# A nanobody against a helical face of an Ignicoccus PIN domain protein

A glutamate, charged but set among leucines, was the most distinctive residue of this largely helical site on a PIN domain-containing protein from Ignicoccus. The binder was a nanobody of 116 residues.

Target sequence: MVAKGEAKVYLDGNVLLAASTLEDKLHDETVEFLDLVKKADWELVIGTPILLELEQLLYLGDMGWFRLRHALSALPKYEIKIIEDDHKKVLELANEYLNERVLSEKYFTNLLVIASATLGDVDYLVSWDSRRMANKSVVTAVNRVNLNKKLREIEIVTPKRLSQIIKEEVL

Starting nanobody: EVQLVESGGGLVQAGGSLGLSCSASGLGFGIFSMGWYRQAPGKQREFVARIALYGITYYADTVKGRFTISRDNAKNTVYLQMNSLKPEDTAVYYCSSLLLNGKEYWGQGTLVTVSS

Computed backbone of the complex, before any changes:
């Protein structure tokens, strides 16, 4: 098994927020997942759409500020790197997903995350959202667009599923 | 070490204008947001204005429409343009920066005095 310790994992905002919010019912499982990724020596990343989501917390008063600081503190804690997005290309690809009806306009922020991960050449995009992100129908539609644009295919999975893969196939 | 240096404070008459700036140096992490707080004598420090990484701005209701925050990312500098100043704006103004590690840093403050 060659260089699997170099896999790159993009975290959706809900994963970062669950890891940084003690009261979240997914907190413990998310922390365990992040620890497994680090044990496997895989790279954790986020892109511009996640940072923009975090900026929105500024509008939620003191609780938003508290959550923001905790989410940002998770970046060095788990050695999460920020990929430098070409914002124009991310937006363009997200619009291609929208035009091909991968998801409805209501979920455009999800399409931005998928586009950011795709252009970041990650091995996995990880999300707790199994309806709009870690979903076989969505992944199939995304990869049809990606292949037509000569982009790499992407895997979108839950933290639970990727933890299983790491335990069974890497560690 | 992280250092924030404010400048531009001073004495100004009511109705006048004043510009503050704050430069950040010694950064081990990128800046998520920069902002201004103020503390009048005998009062608690209060939020004035904030500007986030991608340019979203937020203002306290008491300064909205009179103050404008902006930033120069190349210089790691934030500016606060204060117009239509009132004696109630008299305070020590503090620059703050929230870095991408979740830690907040503060400047030493600059005094703004608005005379009637």
């Amino acid at each position: 098994m060659v260089a699997k310790g170099e896999a790159k994992v993009y975290l959706d905002g809900n994963v970062l927020l669950a890891a940084s919010t003690l009261e979240d019912k997914l907190h413990d499982e998310t922390v365990e997942f992040l620890d497994l990724v680090k044990k496997a020596d895989w790279e954790l990343v986020i892109g511009t759409p996640i940072l923009l989501e975090l900026e929105q917390l500024l509008y939620l008063g003191d609780m938003g500020w508290f959550r923001l600081r905790h989410a940002l503190s998770a970046l060095p804690k788990y050695e999460i790197k920020i990929i430098e997005d070409d914002h124009k290309k991310v937006l363009e690809l997200a619009n291609e997903y929208l035009n091909e009806r991968v998801l409805s306009e209501k979920y455009f922020t999800n399409l931005l995350v998928i586009a950011s991960a795709t252009l970041g050449d990650v091995d996995y995009l990880v999300s707790w959202d199994s309806r709009r992100m870690a979903n076989k129908s969505v992944v199939t539609a995304v990869n049809r667009v990606n292949l037509n644009k000569k982009l790499r295919e992407i895997e979108i999975v839950t933290p639970k599923r990727l933890s299983q893969i790491i335990k069974e196939e890497v560690l | 070490e992280v250092q924030l240096v404010e400048s531009g404070g001073g004495l100004v008459q009511a109705g006048g204008s004043l510009g503050l700036s704050c430069s950040a140096s010694g950064l081990g992490f990128g800046i998520f947001s920069m902002g201004w707080y103020r503390q009048a004598p005998g009062k608690q420090r209060e939020f004035v204005a904030r500007i986030a990484l991608y340019g979203i701005t937020y203002y306290a209701d008491t300064v909205k429409g009179r103050f404008t925050i902006s930033r120069d990312n190349a210089k790691n500098t934030v500016y606060l343009q204060m117009n239509s100043l009132k004696p109630e704006d008299t305070a020590v103004y503090y620059c703050s920066s929230l870095l991408l590690n979740g830690k907040e840093y503060w400047g030493q403050g600059t005094l703004v005095t608005v005379s009637s």

All structures and effects described here were computed, and none was measured experimentally. Numbering is sequential along each chain and follows no antibody scheme.

Initially, the binder's CDR2 lay against that glutamate, E55, while CDR1 and CDR3 shared target L68 and L72. Each mutant of the binder was compared with the reference, meaning the best design up to that point.

## CDR3 and the edges of the site

The substitution N101Q lengthened a CDR3 residue that rested on target P76. Carrying it, the binder formed a weaker predicted interaction than the reference, and the mutant was set aside. Glutamine kept P76 and added a backbone hydrogen bond to target S73, so the contacts did not explain the decline.

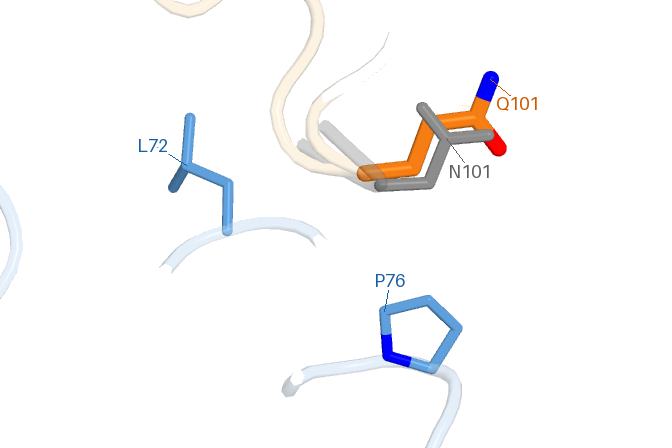
N101Q beside target L72 and P76, with the old side chain gray, the new one orange and target residues blue. These views use one predicted model apiece and draw its polar contacts as dashes; only those that persist from model to model count as bonds in the text.

Y54T, L99I and L100W were made together. Binder Y54 had covered target T48, L51 and L52 and bonded to E55 through its backbone; L99 had grazed target L72, and L100 had met target I82. This mutant's affinity was estimated to be far lower than the reference's. It could not be placed reliably on the target, and no single substitution could be blamed.

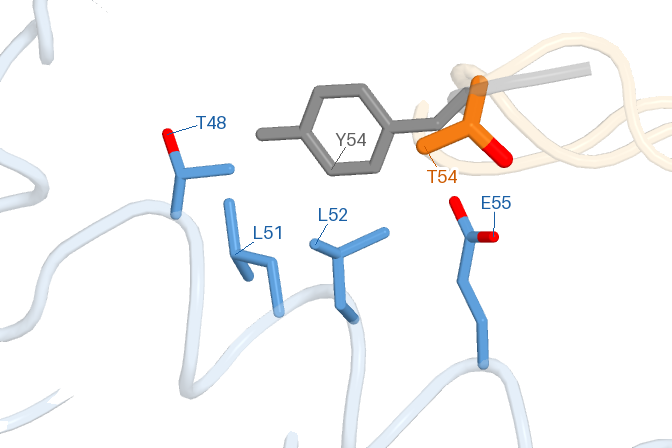
Y54T laid onto the earlier pose, with target T48, L51, L52 and E55.

N101W put an indole in place of the amide beside target P76. Introducing it greatly decreased predicted affinity. No dependable binding geometry emerged, perhaps because the ring was too bulky for this edge.

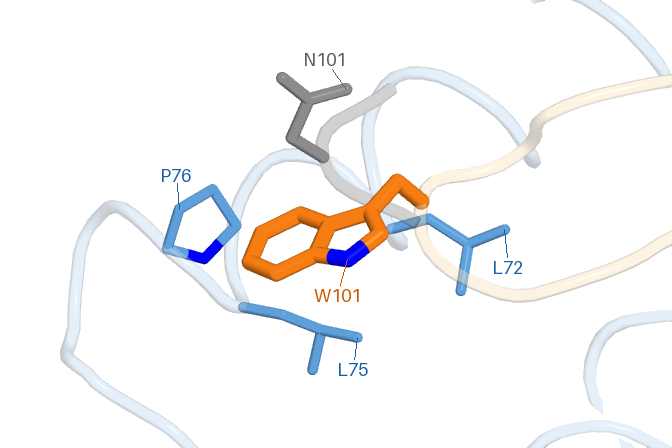
N101W with target L72, L75 and P76.

## CDR2 along the E55 helix

R50I replaced a binder arginine that lay against target L58 and W65. The model expected binding to hold at about the same level, and the reference was retained. Isoleucine kept only W65, suggesting that nonpolar contact there could serve without a positive charge.

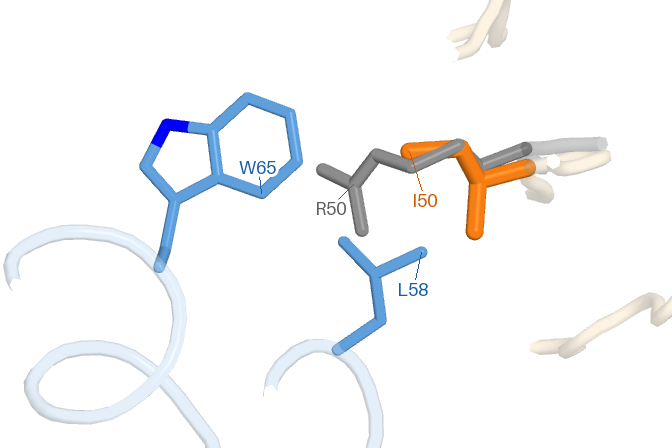
R50I with target L58 and W65.

Y54F removed the hydroxyl from the ring covering target T48, L51 and L52. With it, the binder formed a stronger modelled interaction and became the reference. Phenylalanine preserved those contacts and the backbone bond to target E55, and also packed against E55, although binder L53 lost its own backbone bond there. The leucine-rich patch probably suited a less polar ring.

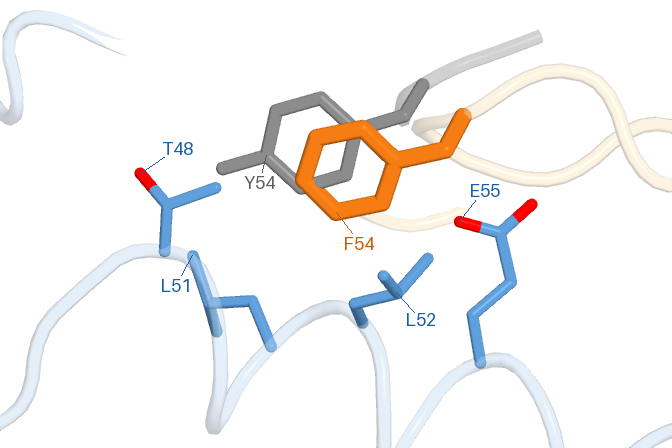
Y54F with target T48, L51, L52 and E55.

The next mutant combined L53V, Y58H and L98M. In the reference, binder L53 touched target L51, binder Y58 packed against target L58 and Y59 and hydrogen-bonded to their backbone, and binder L98 sat among target W65, L68, R69 and L72. Affinity was estimated to be far lower. Methionine kept the leucine's partners, whereas valine only brushed target E55 and histidine only brushed Y59. Looser CDR2 packing was a plausible cause, though the substitutions were not separated.

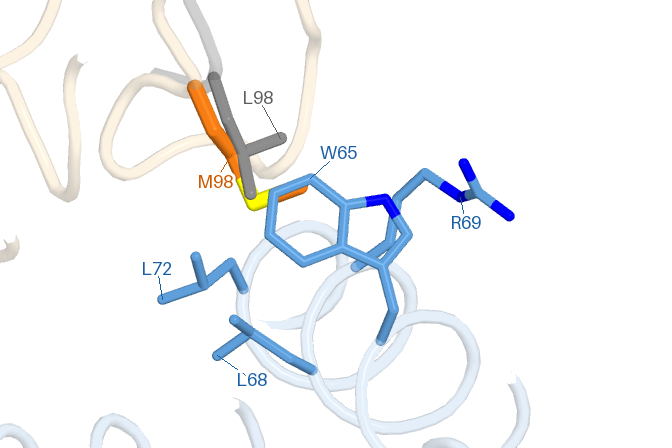
L98M with target W65, L68, R69 and L72.

A52G, Y58I and N101Q altered binder residues that contacted, respectively, target E55, target L58 and Y59, and target S73 and P76. Introducing them greatly increased predicted affinity, and all three were carried forward. Glycine made little contact, isoleucine packed against L58 and Y59 without tyrosine's hydrogen bonding, and glutamine retained only P76. Elsewhere, binder S33 reached target W65, binder I56 reached target L58, and binder L53 traded target L51 for a renewed backbone bond to E55. Smaller side chains may have let CDR2 settle closer, but credit could not be apportioned, and N101Q alone had earlier been unfavorable.

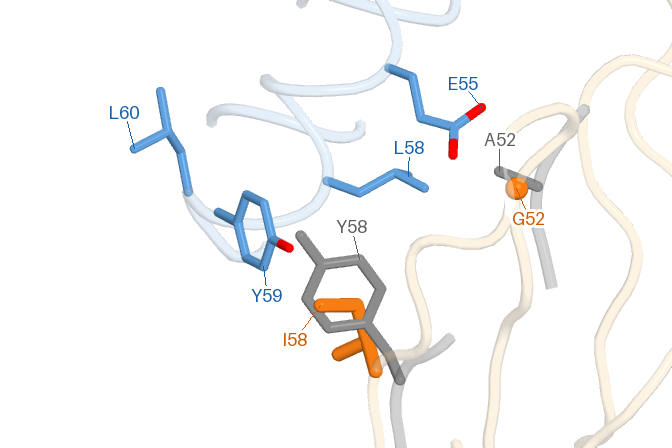
Y58I and A52G with target E55, L58, Y59 and L60.

## The nonpolar surface around target L68 and L72

L98Q placed an amide where binder leucine had contacted target W65, L68, R69 and L72. The model expected binding to fall sharply. It found no trustworthy arrangement of the complex, consistent with the cost of burying a polar group among largely nonpolar neighbors.

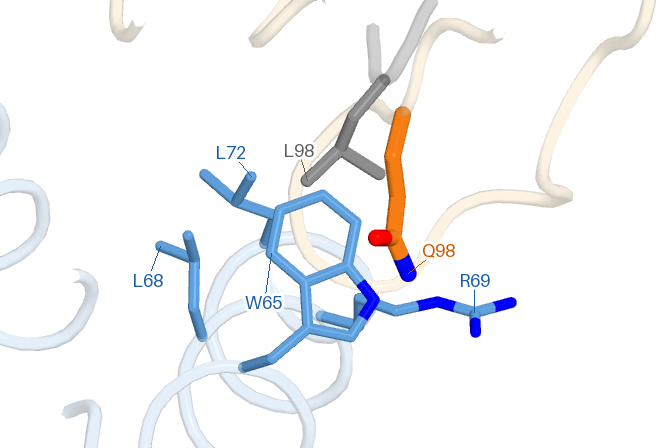
L98Q laid onto the earlier pose, with target W65, L68, R69 and L72.

F32L exchanged the CDR1 ring that spanned target L51, L54, E55, L68 and L72. The resulting binder formed a far weaker predicted interaction than the reference. Leucine reached only L68 and L72, apparently being too small to bridge to the E55 helix.

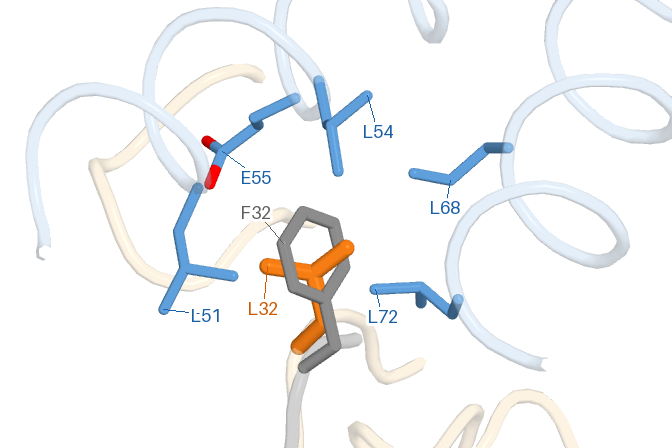
F32L with target L51, L54, E55, L68 and L72.

## Between target E55 and W65

G55R, I56Y and Q101M came together. Binder G55 and I56 had made backbone bonds to target E55, with I56 also lying against target E55, Q56, L58 and Y59, while binder Q101 touched target P76. The mutant's estimated affinity was far below the reference's. The backbone bonds and P76 contact survived, but tyrosine lost target Q56 and L58, and binder S33 left W65. The added bulk may have displaced CDR2.

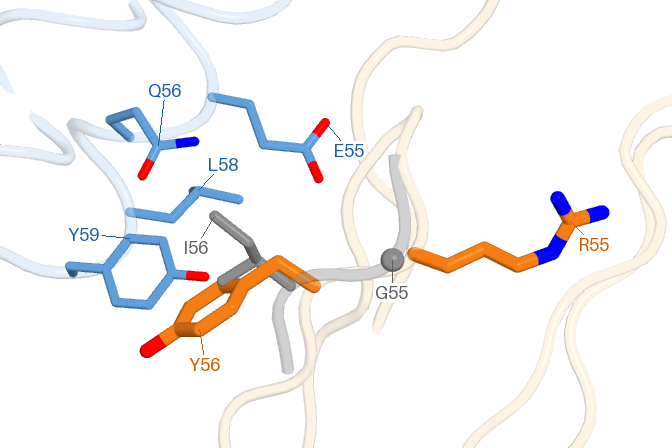
I56Y and G55R with target E55, Q56, L58 and Y59.

F32Y, R50Y and E104K changed the binder's ring between target L54 and L68, its arginine on target W65, and its glutamate salt-bridged to target R69. Introducing them greatly decreased computed affinity. No reliable complex was obtained. A buried hydroxyl, crowding near W65 or repulsion between lysine and R69 could each have contributed.

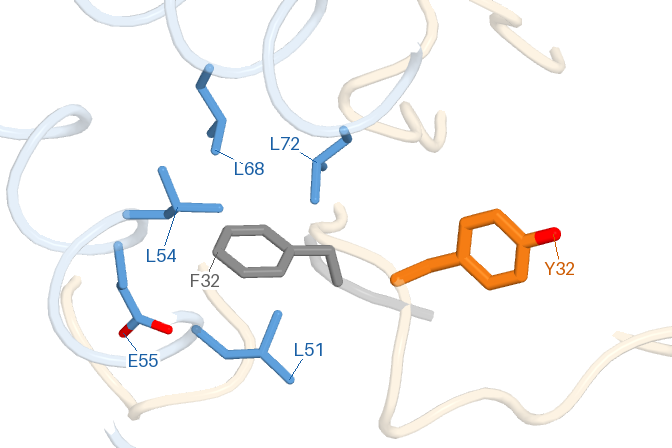
F32Y laid onto the earlier pose, with target L51, L54, E55, L68 and L72.

R50L changed only the arginine lying on target W65. The model expected binding to fall. Leucine contacted target L58 instead, while binder S33 lost W65 and binder I56 lost target L58. Since the tolerated isoleucine had kept W65, albeit in an earlier reference, leaving the tryptophan probably mattered more than losing the charge.

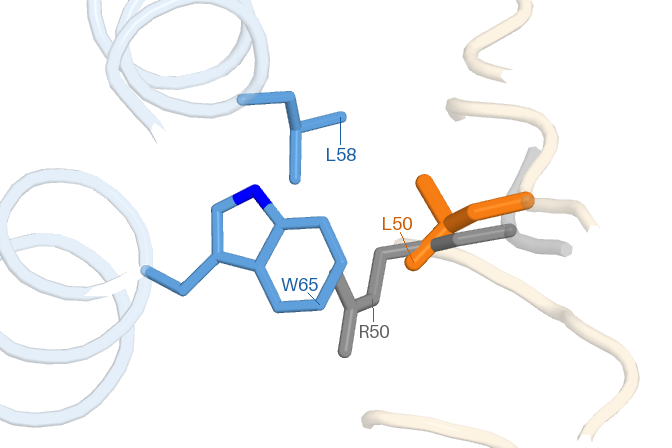
R50L with target L58 and W65.

F54L replaced the binder ring over target T48, L51, L52 and E55. Carrying leucine there, the binder formed a much weaker modelled interaction. L52 and E55 remained in contact, backbone bond included, but T48 and L51 were released, and binder F32 also lost L51. Covering this patch appeared to require the breadth of a ring.

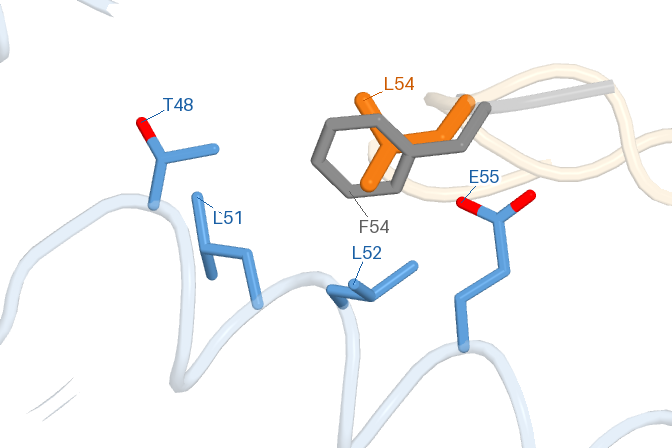
F54L with target T48, L51, L52 and E55.

R50S put a short polar side chain where arginine had met target W65. This mutant's affinity was estimated to be far lower than the reference's. Serine merely grazed target L58, again suggesting that the position needed to reach W65.

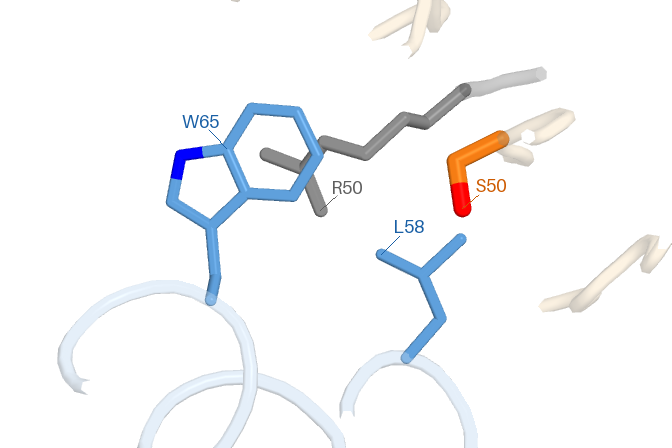
R50S with target L58 and W65.

I56T brought a hydroxyl to the binder position lying against target E55, Q56, L58 and Y59. Introducing it increased predicted affinity, and the mutant became the reference. Threonine gave up Q56 but kept the other contacts and the backbone bond, and added a side-chain hydrogen bond to E55. It probably helped satisfy the carboxylate while retaining a branched shape for packing.

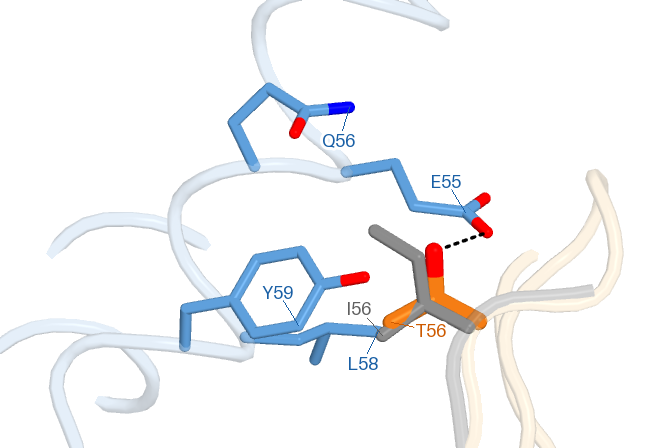
I56T with target E55, Q56, L58 and Y59.

## CDR1 across the helices

F32N, L53P and L99A altered the binder's helix-bridging ring, a residue whose backbone bonded to target E55, and a leucine that skimmed target L72. The model expected binding to fall steeply. No credible binding mode remained to inspect, but loss of the ring and proline's lack of a backbone NH were both possible causes.

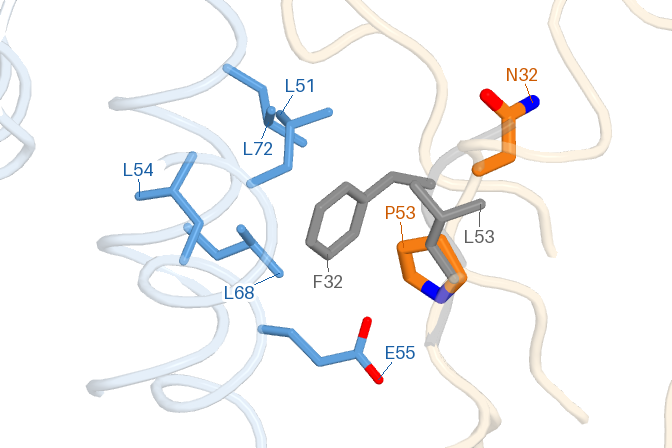
F32N and L53P laid onto the earlier pose, with target L51, L54, E55, L68 and L72.

F32A reduced the side chain spanning target L51, L54, E55, L68 and L72 to a methyl group. With it, the binder formed a far weaker predicted interaction than the reference. Alanine kept only marginal contact with L72, presumably leaving the ring's space unfilled.

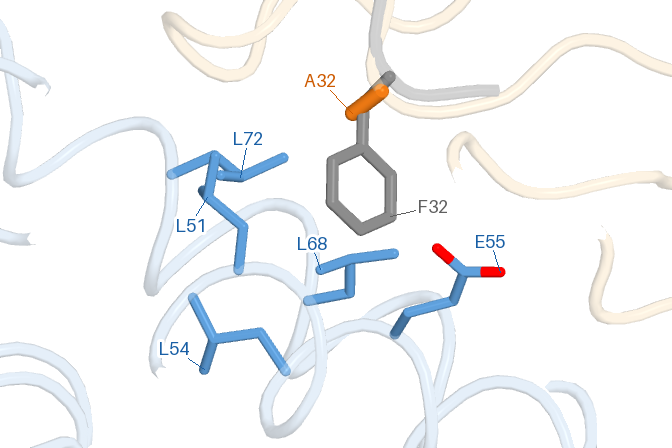
F32A with target L51, L54, E55, L68 and L72.

## The interface as a whole

The best design was the I56T mutant, which also carried A52G, Y54F, Y58I and N101Q. Its predicted binding was far better than that of the starting nanobody, and its interface was modelled with confidence.

Final nanobody: EVQLVESGGGLVQAGGSLGLSCSASGLGFGIFSMGWYRQAPGKQREFVARIGLFGTTIYADTVKGRFTISRDNAKNTVYLQMNSLKPEDTAVYYCSSLLLQGKEYWGQGTLVTVSS

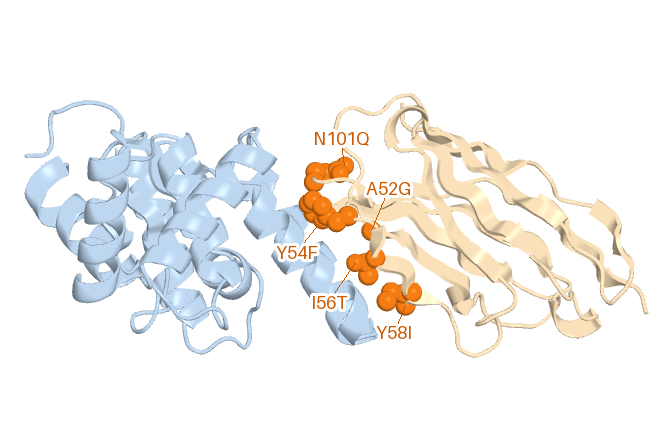
The final complex, with the target pale blue, the binder pale orange and side chains differing from the start as orange spheres.

The predictions favored a binder that surrounded target E55 with hydrogen-bond donors and covered the neighboring leucines with nonpolar side chains. The donors came from the backbone of binder residues 53 to 56 and from threonine at 56. The cover came from phenylalanine at binder 32, bridging the helices, phenylalanine at 54, over target L51 and L52, and leucine at 98. Binder position 50 needed a side chain able to reach target W65, as arginine and isoleucine did. Binder G52, I58 and Q101 were favored only as a set.

The predictions argued against shrinking either phenylalanine and against glutamine at binder 98, leucine or serine at 50, and tryptophan at 101. Bulky residues at 55 and 56, proline at 53 and lysine at 104 also warranted caution, although they were tested only alongside other substitutions.